Interviewer: The target is the archaeal large ribosomal subunit protein eL33.

Target sequence: MFTMRAIVKNFRRGRNRTRSNQLVLDIAKITSARDAYRMIGRKVLITLPAGKKLIGKIISTHGSKGRVRAHFQKGLPGDALGVKAVISD

Starting nanobody, numbered sequentially along the chain: QVQLQESGGGLVQPGGSLRLSCAASGSTISDSYVGWYRQAPGKQREPVAISLLGGETNYAEPVKGRFTISRDNAQNKVYLQMNSLKPEDTAVYYCWLLKSATLGDSWGQGTQVTVSS

The two are predicted to dock like this:
Amino acid sequence: MFTMRAIVKNFRRGRNRTRSNQLVLDIAKITSARDAYRMIGRKVLITLPAGKKLIGKIISTHGSKGRVRAHFQKGLPGDALGVKAVISD
Amino acid sequence: QVQLQESGGGLVQPGGSLRLSCAASGSTISDSYVGWYRQAPGKQREPVAISLLGGETNYAEPVKGRFTISRDNAQNKVYLQMNSLKPEDTAVYYCWLLKSATLGDSWGQGTQVTVSS
């Protein structure tokens, strides 16, 4: 089983201002867009402070410094910021 | 379940072009992320080009400027235009789809691209 730690850095606001189900993640030890690109398609698990678990998938790189965007099935609450995430195959 | 079928692979000389097609059935692609991965002999499958829901596209660094992903939502097809092909592009190319509503993904069977003199 492959896992990597990540931190939720920001909500992704798209061109559609109602798009609140995407998050920007900062992934441990990933610092370039090239390495981040290899993460596309991987599963993301977030455990919110209240214990609720959310599942998403990485769908794109974000910027040049190794961050990624992940899409989640449901809109995300504001308390997701700064929360740890686990990335797996 | 979404079914994906690639076509358009083959043997081409360095500097040549190919256009890969992927026909999707069992669901529309308009609500999906779609893309292409490739797997060269002895290597892991890697993403090559991704088309996002809003029209944004992402490319792996070795193919930027040479490959172009596109989609035709009305015909439920995804394309990869590959120009200026190099021997290192030799791989099996797989169509990939991720439904945004369920986060379920689907893969095609792959099409071989061989770039050789």

Designer: All structures here, and every verdict on whether a mutation raises, lowers or preserves binding, come from computation rather than measurement.

Interviewer: How would S100Y change the interaction with the target?

Designer: It is predicted to strengthen it. In the binder's CDR3, S100 makes a backbone hydrogen bond to target H71. Tyrosine keeps that bond and also rests against the histidine, so the added ring contact probably explains the gain. S100Y enters the working design.

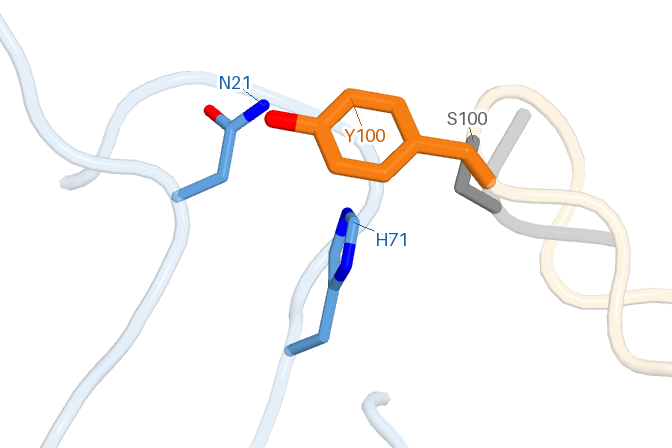
S100Y beside target N21 and H71, with the old side chain gray, the new one orange and target residues blue. Throughout, dashed lines are the polar contacts of just the one model drawn; the text goes by what most predictions agree on, which may be fewer bonds.

Interviewer: What consequence does L98Q+T102D have for binding?

Designer: Predicted binding becomes much weaker. In CDR3, L98 lies against target K57 and T102 makes a backbone hydrogen bond to target Q73. The variant has no reliable placement on the target. Losing a greasy contact or adding a charge could each be responsible.

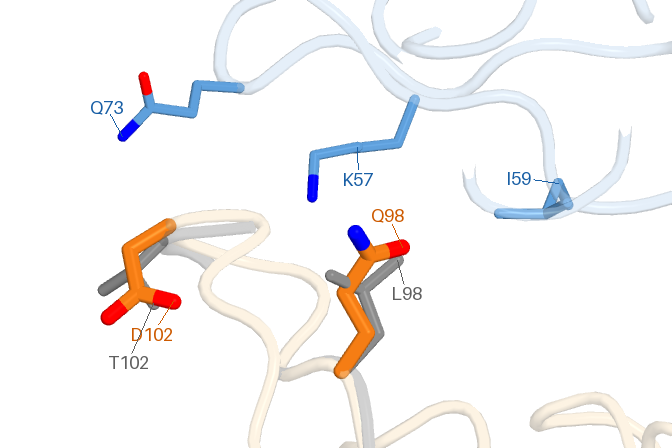
L98Q+T102D laid onto the earlier design's pose, near target K57, I59 and Q73.

Interviewer: Is the T102N version a better binder than the working design?

Designer: No, it's predicted to be poorer. The backbone hydrogen bond to target Q73 disappears, and asparagine only grazes that residue. Polar contacts gained in CDR2 don't compensate. I infer that this side chain helps position the loop's backbone.

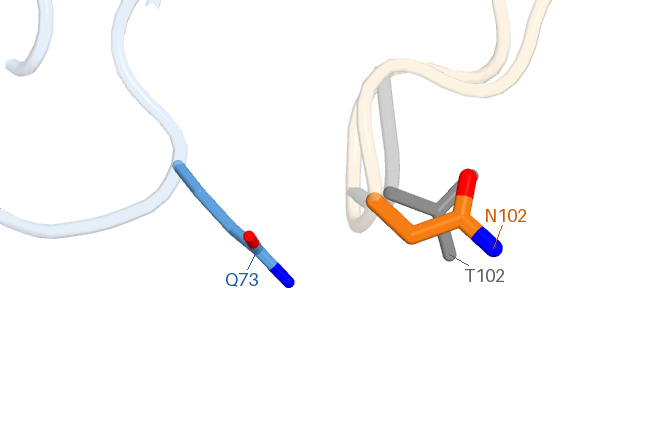
T102N beside target Q73.

Interviewer: Is the Y59D+L98F variant going to bind the target worse?

Designer: Yes, far worse in the prediction, and no dependable complex emerges. Binder Y59, in CDR2, only brushes target Y37, while L98 leans on target K57. A rigid phenyl ring may fit poorly where leucine sits, but the new aspartate could also be at fault.

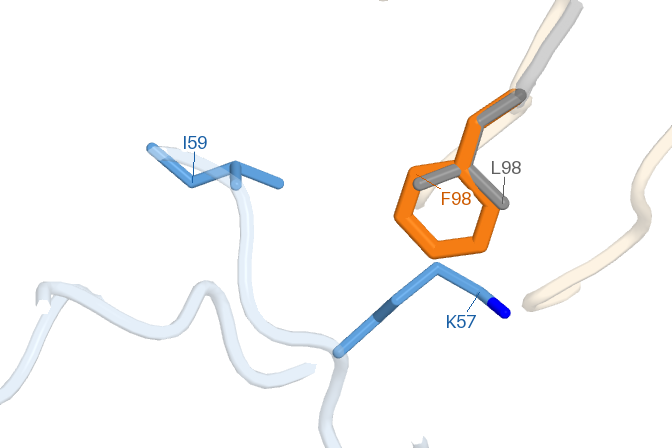
L98F near target K57 and I59.

Interviewer: Can I order D31T+Y59N without worrying about losing binding?

Designer: Yes, binding is expected to improve. Binder position 31, in CDR1, has no lasting target contact either way, and N59 skims target Y37 as the tyrosine did. Its neighbours gain hydrogen bonds, binder N58 to target T61 and the backbone of binder A60 to target Y37. The benefit may be indirect, and I can't assign it to either mutation. Both join the working design.

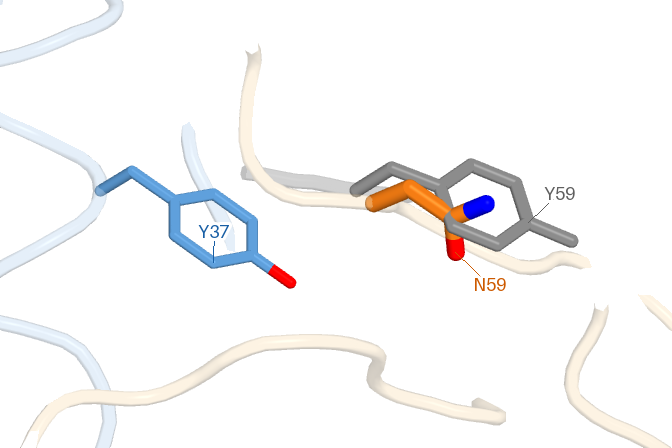
Y59N beside target Y37.

Interviewer: How would I50N+L103S change the interaction?

Designer: It would weaken it sharply, according to the prediction. I50 in CDR2 meets target I40, and L103 in CDR3 nestles against target G56, H71, F72 and Q73. With smaller polar residues at both positions, the binder finds no convincing orientation, plausibly because it loses hydrophobic packing in two places at once.

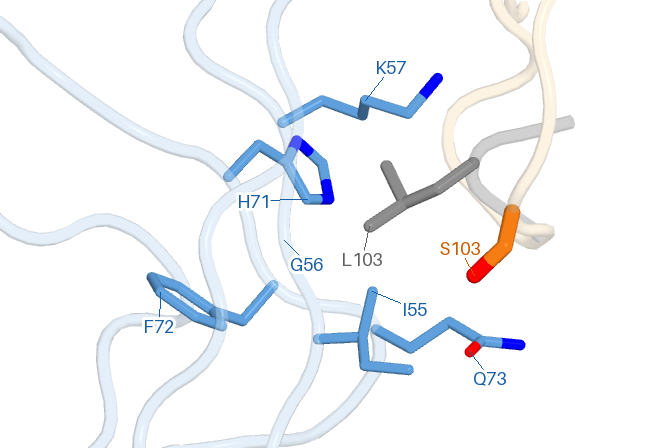
L103S laid onto the earlier design's pose, near target G56, H71, F72 and Q73.

Interviewer: What does Y33S+E56Q do to binding?

Designer: Modelled binding becomes much weaker, leaving the arrangement uncertain. Y33 in CDR1 hydrogen bonds to target Q22 and H71 and presses against target I59 and H71. E56 in CDR2 forms a salt bridge with target R69. The pair removes both a ring and a charge, and their costs can't be separated.

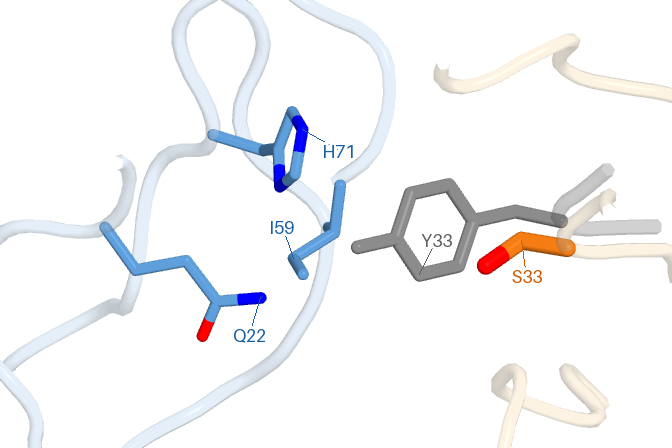
Y33S near target Q22, I59 and H71.

Interviewer: Does Y33F+Y100S make a better binder than the working design?

Designer: No, a far poorer one is predicted, without a trustworthy bound structure. Phenylalanine lacks the hydroxyl that Y33 offers target Q22 and H71, and serine gives up the ring at position 100 that rests on H71. The starting design has a defined interface with S100, so I suspect the missing hydroxyl matters, though it isn't tested alone.

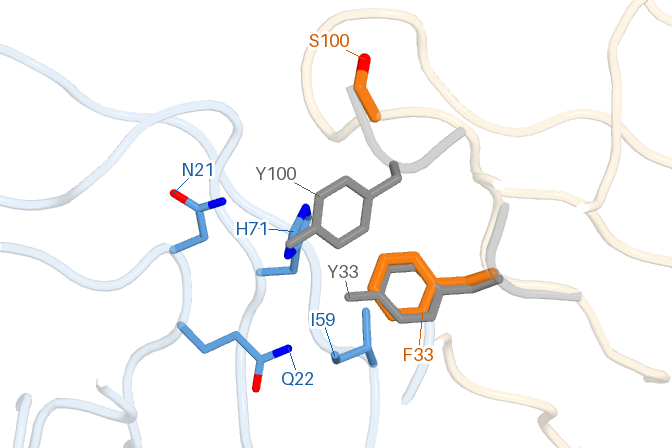
Y33F+Y100S near target N21, Q22, I59 and H71.

Interviewer: Will A101K+D105W bind the target worse?

Designer: Yes, it's expected to be much worse. Both positions are in CDR3, and 101 hardly reaches target Q73 as either alanine or lysine. Tryptophan replaces D105's salt bridge to target K57 with packing on target G41, while binder I50 shifts from target I40 to I59. Losing the polar partner for K57 may contribute, as may the added positive charge.

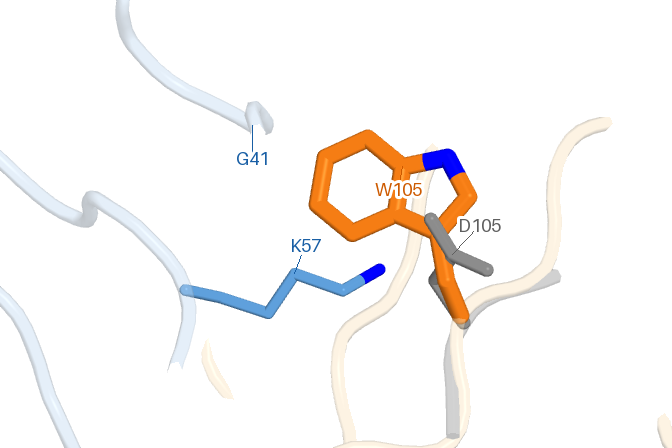
D105W near target G41 and K57.

Interviewer: Can I order I50L+L103Y and count on keeping the binding?

Designer: No, predicted binding drops steeply, and the docking becomes unreliable. Leucine stays hydrophobic but moves the branch point of the side chain facing target I40. Tyrosine brings a larger ring to where L103 fits against target G56, H71, F72 and Q73. Shape may matter at either site.

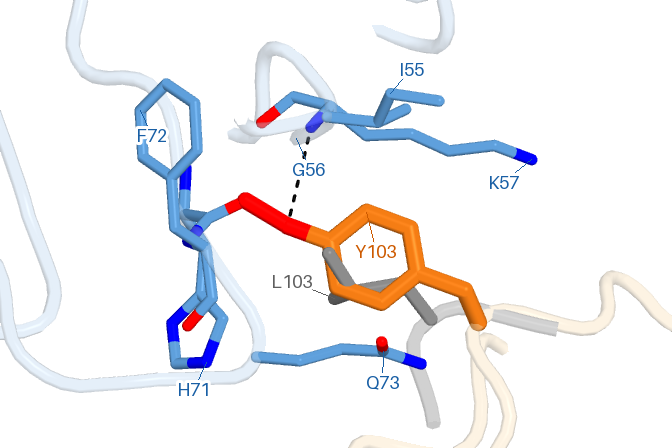
L103Y near target G56, H71, F72 and Q73.

Interviewer: How would L52Y+D105T change the interaction?

Designer: It should strengthen it, going by the prediction. In CDR2, Y52 keeps leucine's packing on target I59 and S60 and adds a hydrogen bond to the I59 backbone. T105 holds target K57 through a hydrogen bond in place of the salt bridge. Binder Y33 loses its bond to target Q22, and binder E56 its bridge to target R69, so neither looks essential. Tyrosine's extra bond is an attractive explanation, but the credit belongs to the pair, and both enter the working design.

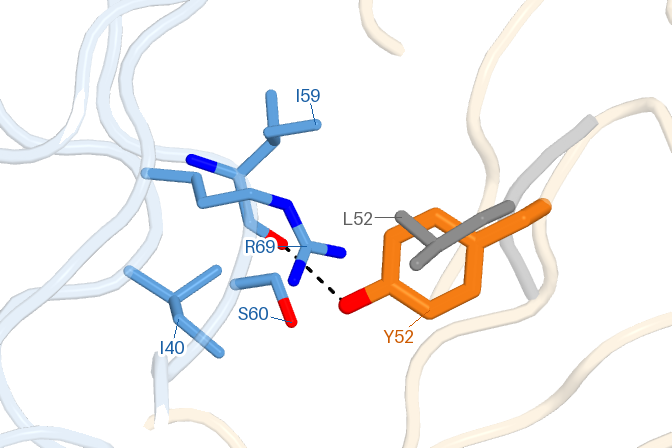
L52Y near target I40, I59, S60 and R69.

Interviewer: What consequence does I50W have?

Designer: Computed binding becomes far weaker. Isoleucine sits against target I40, whereas with tryptophan no credible complex is found. Because this mutation comes alone, it shows that hydrophobicity isn't enough here. The indole is probably too bulky for the space.

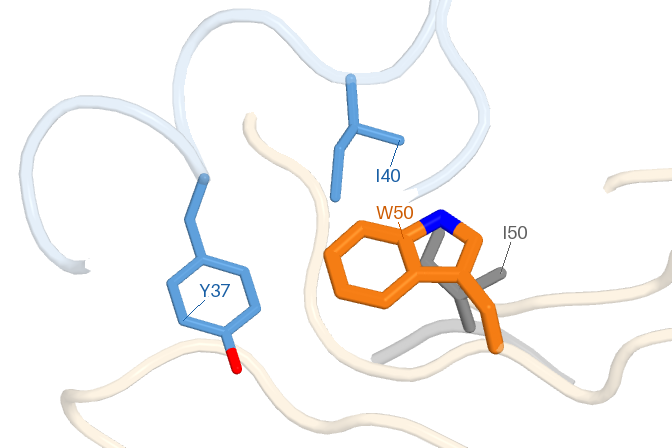
I50W near target Y37 and I40.

Interviewer: Is the A101Y+L103Y version better than the working design?

Designer: No, it's predicted to be much poorer, with no clear way of binding. Binder A101 scarcely meets target Q73, but L103 now contacts target G56, K57, H71, F72 and Q73. Both variants containing L103Y fare badly, which suggests the ring doesn't fit, although each carries another mutation.

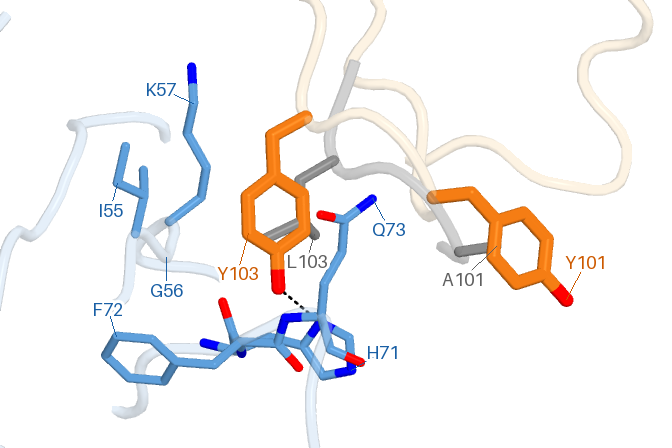
A101Y+L103Y near target G56, K57, H71, F72 and Q73.

Interviewer: Is N59F+T102Q going to bind worse?

Designer: Yes, worse by prediction. Binder F59 still only brushes target Y37, and Q102 retains the backbone hydrogen bond to target Q73. The losses lie elsewhere: binder A49's backbone bond to target Y37, and the packing of binder P62 on target R34 and binder L103 on target K57. The local contacts don't reveal which mutation is responsible.

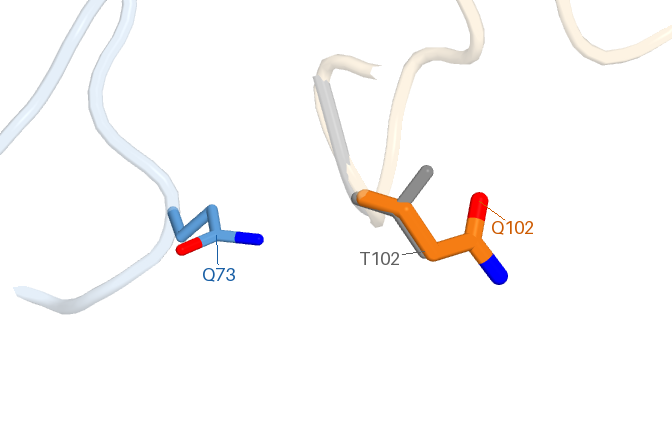
T102Q beside target Q73.

Interviewer: Can I order T102S without risking the binding?

Designer: Yes, binding is expected to hold about steady. Serine preserves the backbone hydrogen bond to target Q73, so threonine's methyl seems dispensable. Set beside the aspartate, asparagine and glutamine variants, this suggests that a small hydroxyl side chain suits the position. With no clear gain, the working design keeps T102.

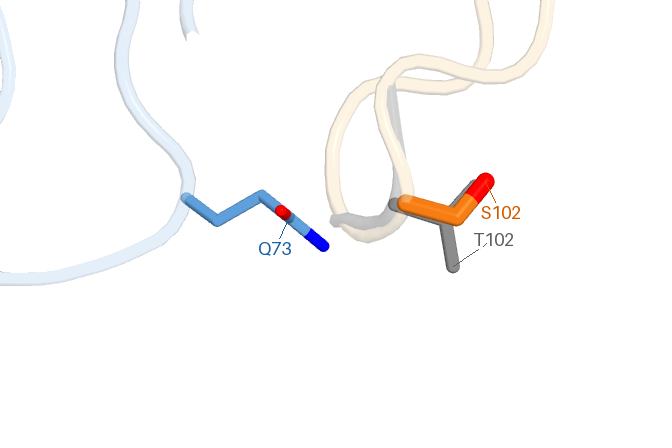
T102S beside target Q73.

Interviewer: How would Y52K+N59G change the interaction?

Designer: The prediction is that it would weaken it greatly. Lysine hydrogen bonds to target S60, but gives up tyrosine's packing and its bond to the target I59 backbone. It also puts a positive charge near target R69, where repulsion is likely. Binder G59 remains marginal to target Y37, while binder A49 and A60 lose their backbone bonds to that residue, perhaps because glycine loosens the segment.

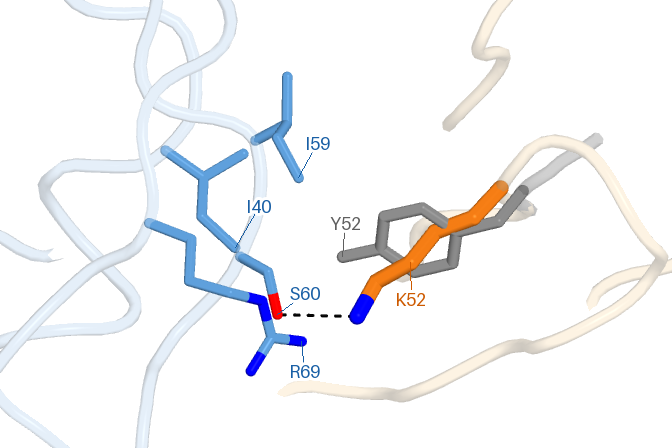
Y52K near target I40, I59, S60 and R69.

Interviewer: What does A101T+T105E mean for binding?

Designer: Predicted binding becomes weaker. Binder T101, like alanine, makes only glancing contact with target Q73. E105 turns the hydrogen bond with target K57 into a salt bridge, yet binder L103 slips off K57 and binder P62 off target R34. Restoring a charge pair evidently doesn't guarantee a better interface.

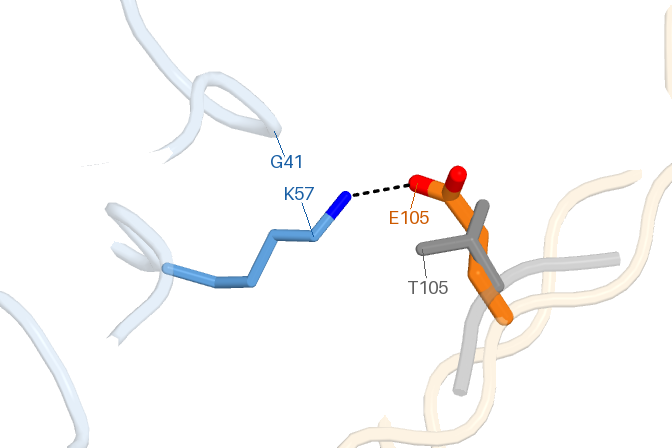
T105E near target G41 and K57.

Interviewer: Is W96N+A101Y a better binder than the working design?

Designer: No, it's modelled as far poorer. Binder W96, at the base of CDR3, just grazes target G41, and asparagine makes no lasting contact. Y101 gains packing on target Q73, as does binder Y100. However, binder Y37 loses its hydrogen bond to the target I40 backbone, binder A49 its bond to target Y37, and binder Y52 its packing on target S60. Either mutation might shift how the binder sits.

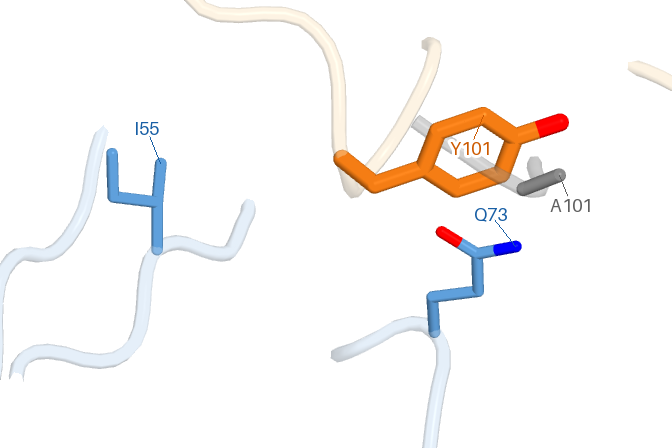
A101Y near target I55 and Q73, with the old binder laid onto the new pose.

Interviewer: Which design comes out best overall?

Designer: The working design with D31T+L52Y+Y59N+S100Y+D105T. It is predicted to bind far better than the start, and its interface is modelled with confidence.

Final sequence: QVQLQESGGGLVQPGGSLRLSCAASGSTISTSYVGWYRQAPGKQREPVAISYLGGETNNAEPVKGRFTISRDNAQNKVYLQMNSLKPEDTAVYYCWLLKYATLGTSWGQGTQVTVSS

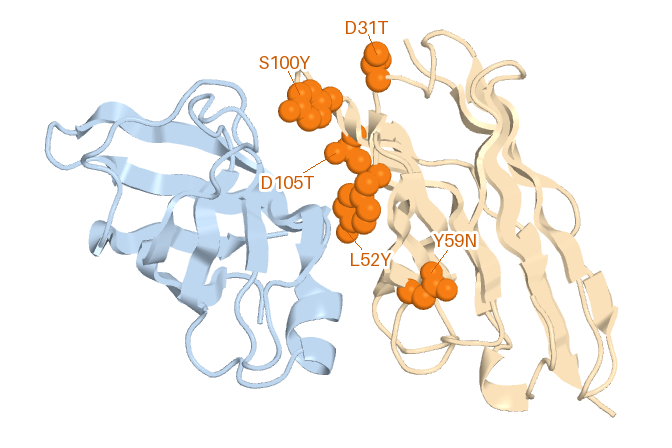
The whole final complex, with the target pale blue, the binder pale orange and side chains that differ from the start as orange spheres.

Interviewer: What does this target want from a binder?

Designer: The predictions favor a broad grip on its helix and neighbouring strands. At the helix, binder V48, A49, N58 and A60 make backbone hydrogen bonds to target Y37, while binder E46 pairs with target R38. Binder Y37 bonds to the backbone of target I40, and a compact isoleucine at binder position 50 packs against that residue.

Around target I59 and H71, they favor tyrosines at binder positions 33, 52 and 100, combining ring packing with hydrogen bonds. In CDR3, they favor leucines at 98 and 103, threonine or serine at 102, and a small polar partner for target K57 at 105, where neutral threonine serves.

The clearest things to avoid are tryptophan at binder position 50 and asparagine at 102. Evidence from paired mutations also argues against positive charge near target R69, replacing Y33 or either CDR3 leucine, and enlarging A101. New contacts at one position are not enough if the rest of the modelled interface loosens.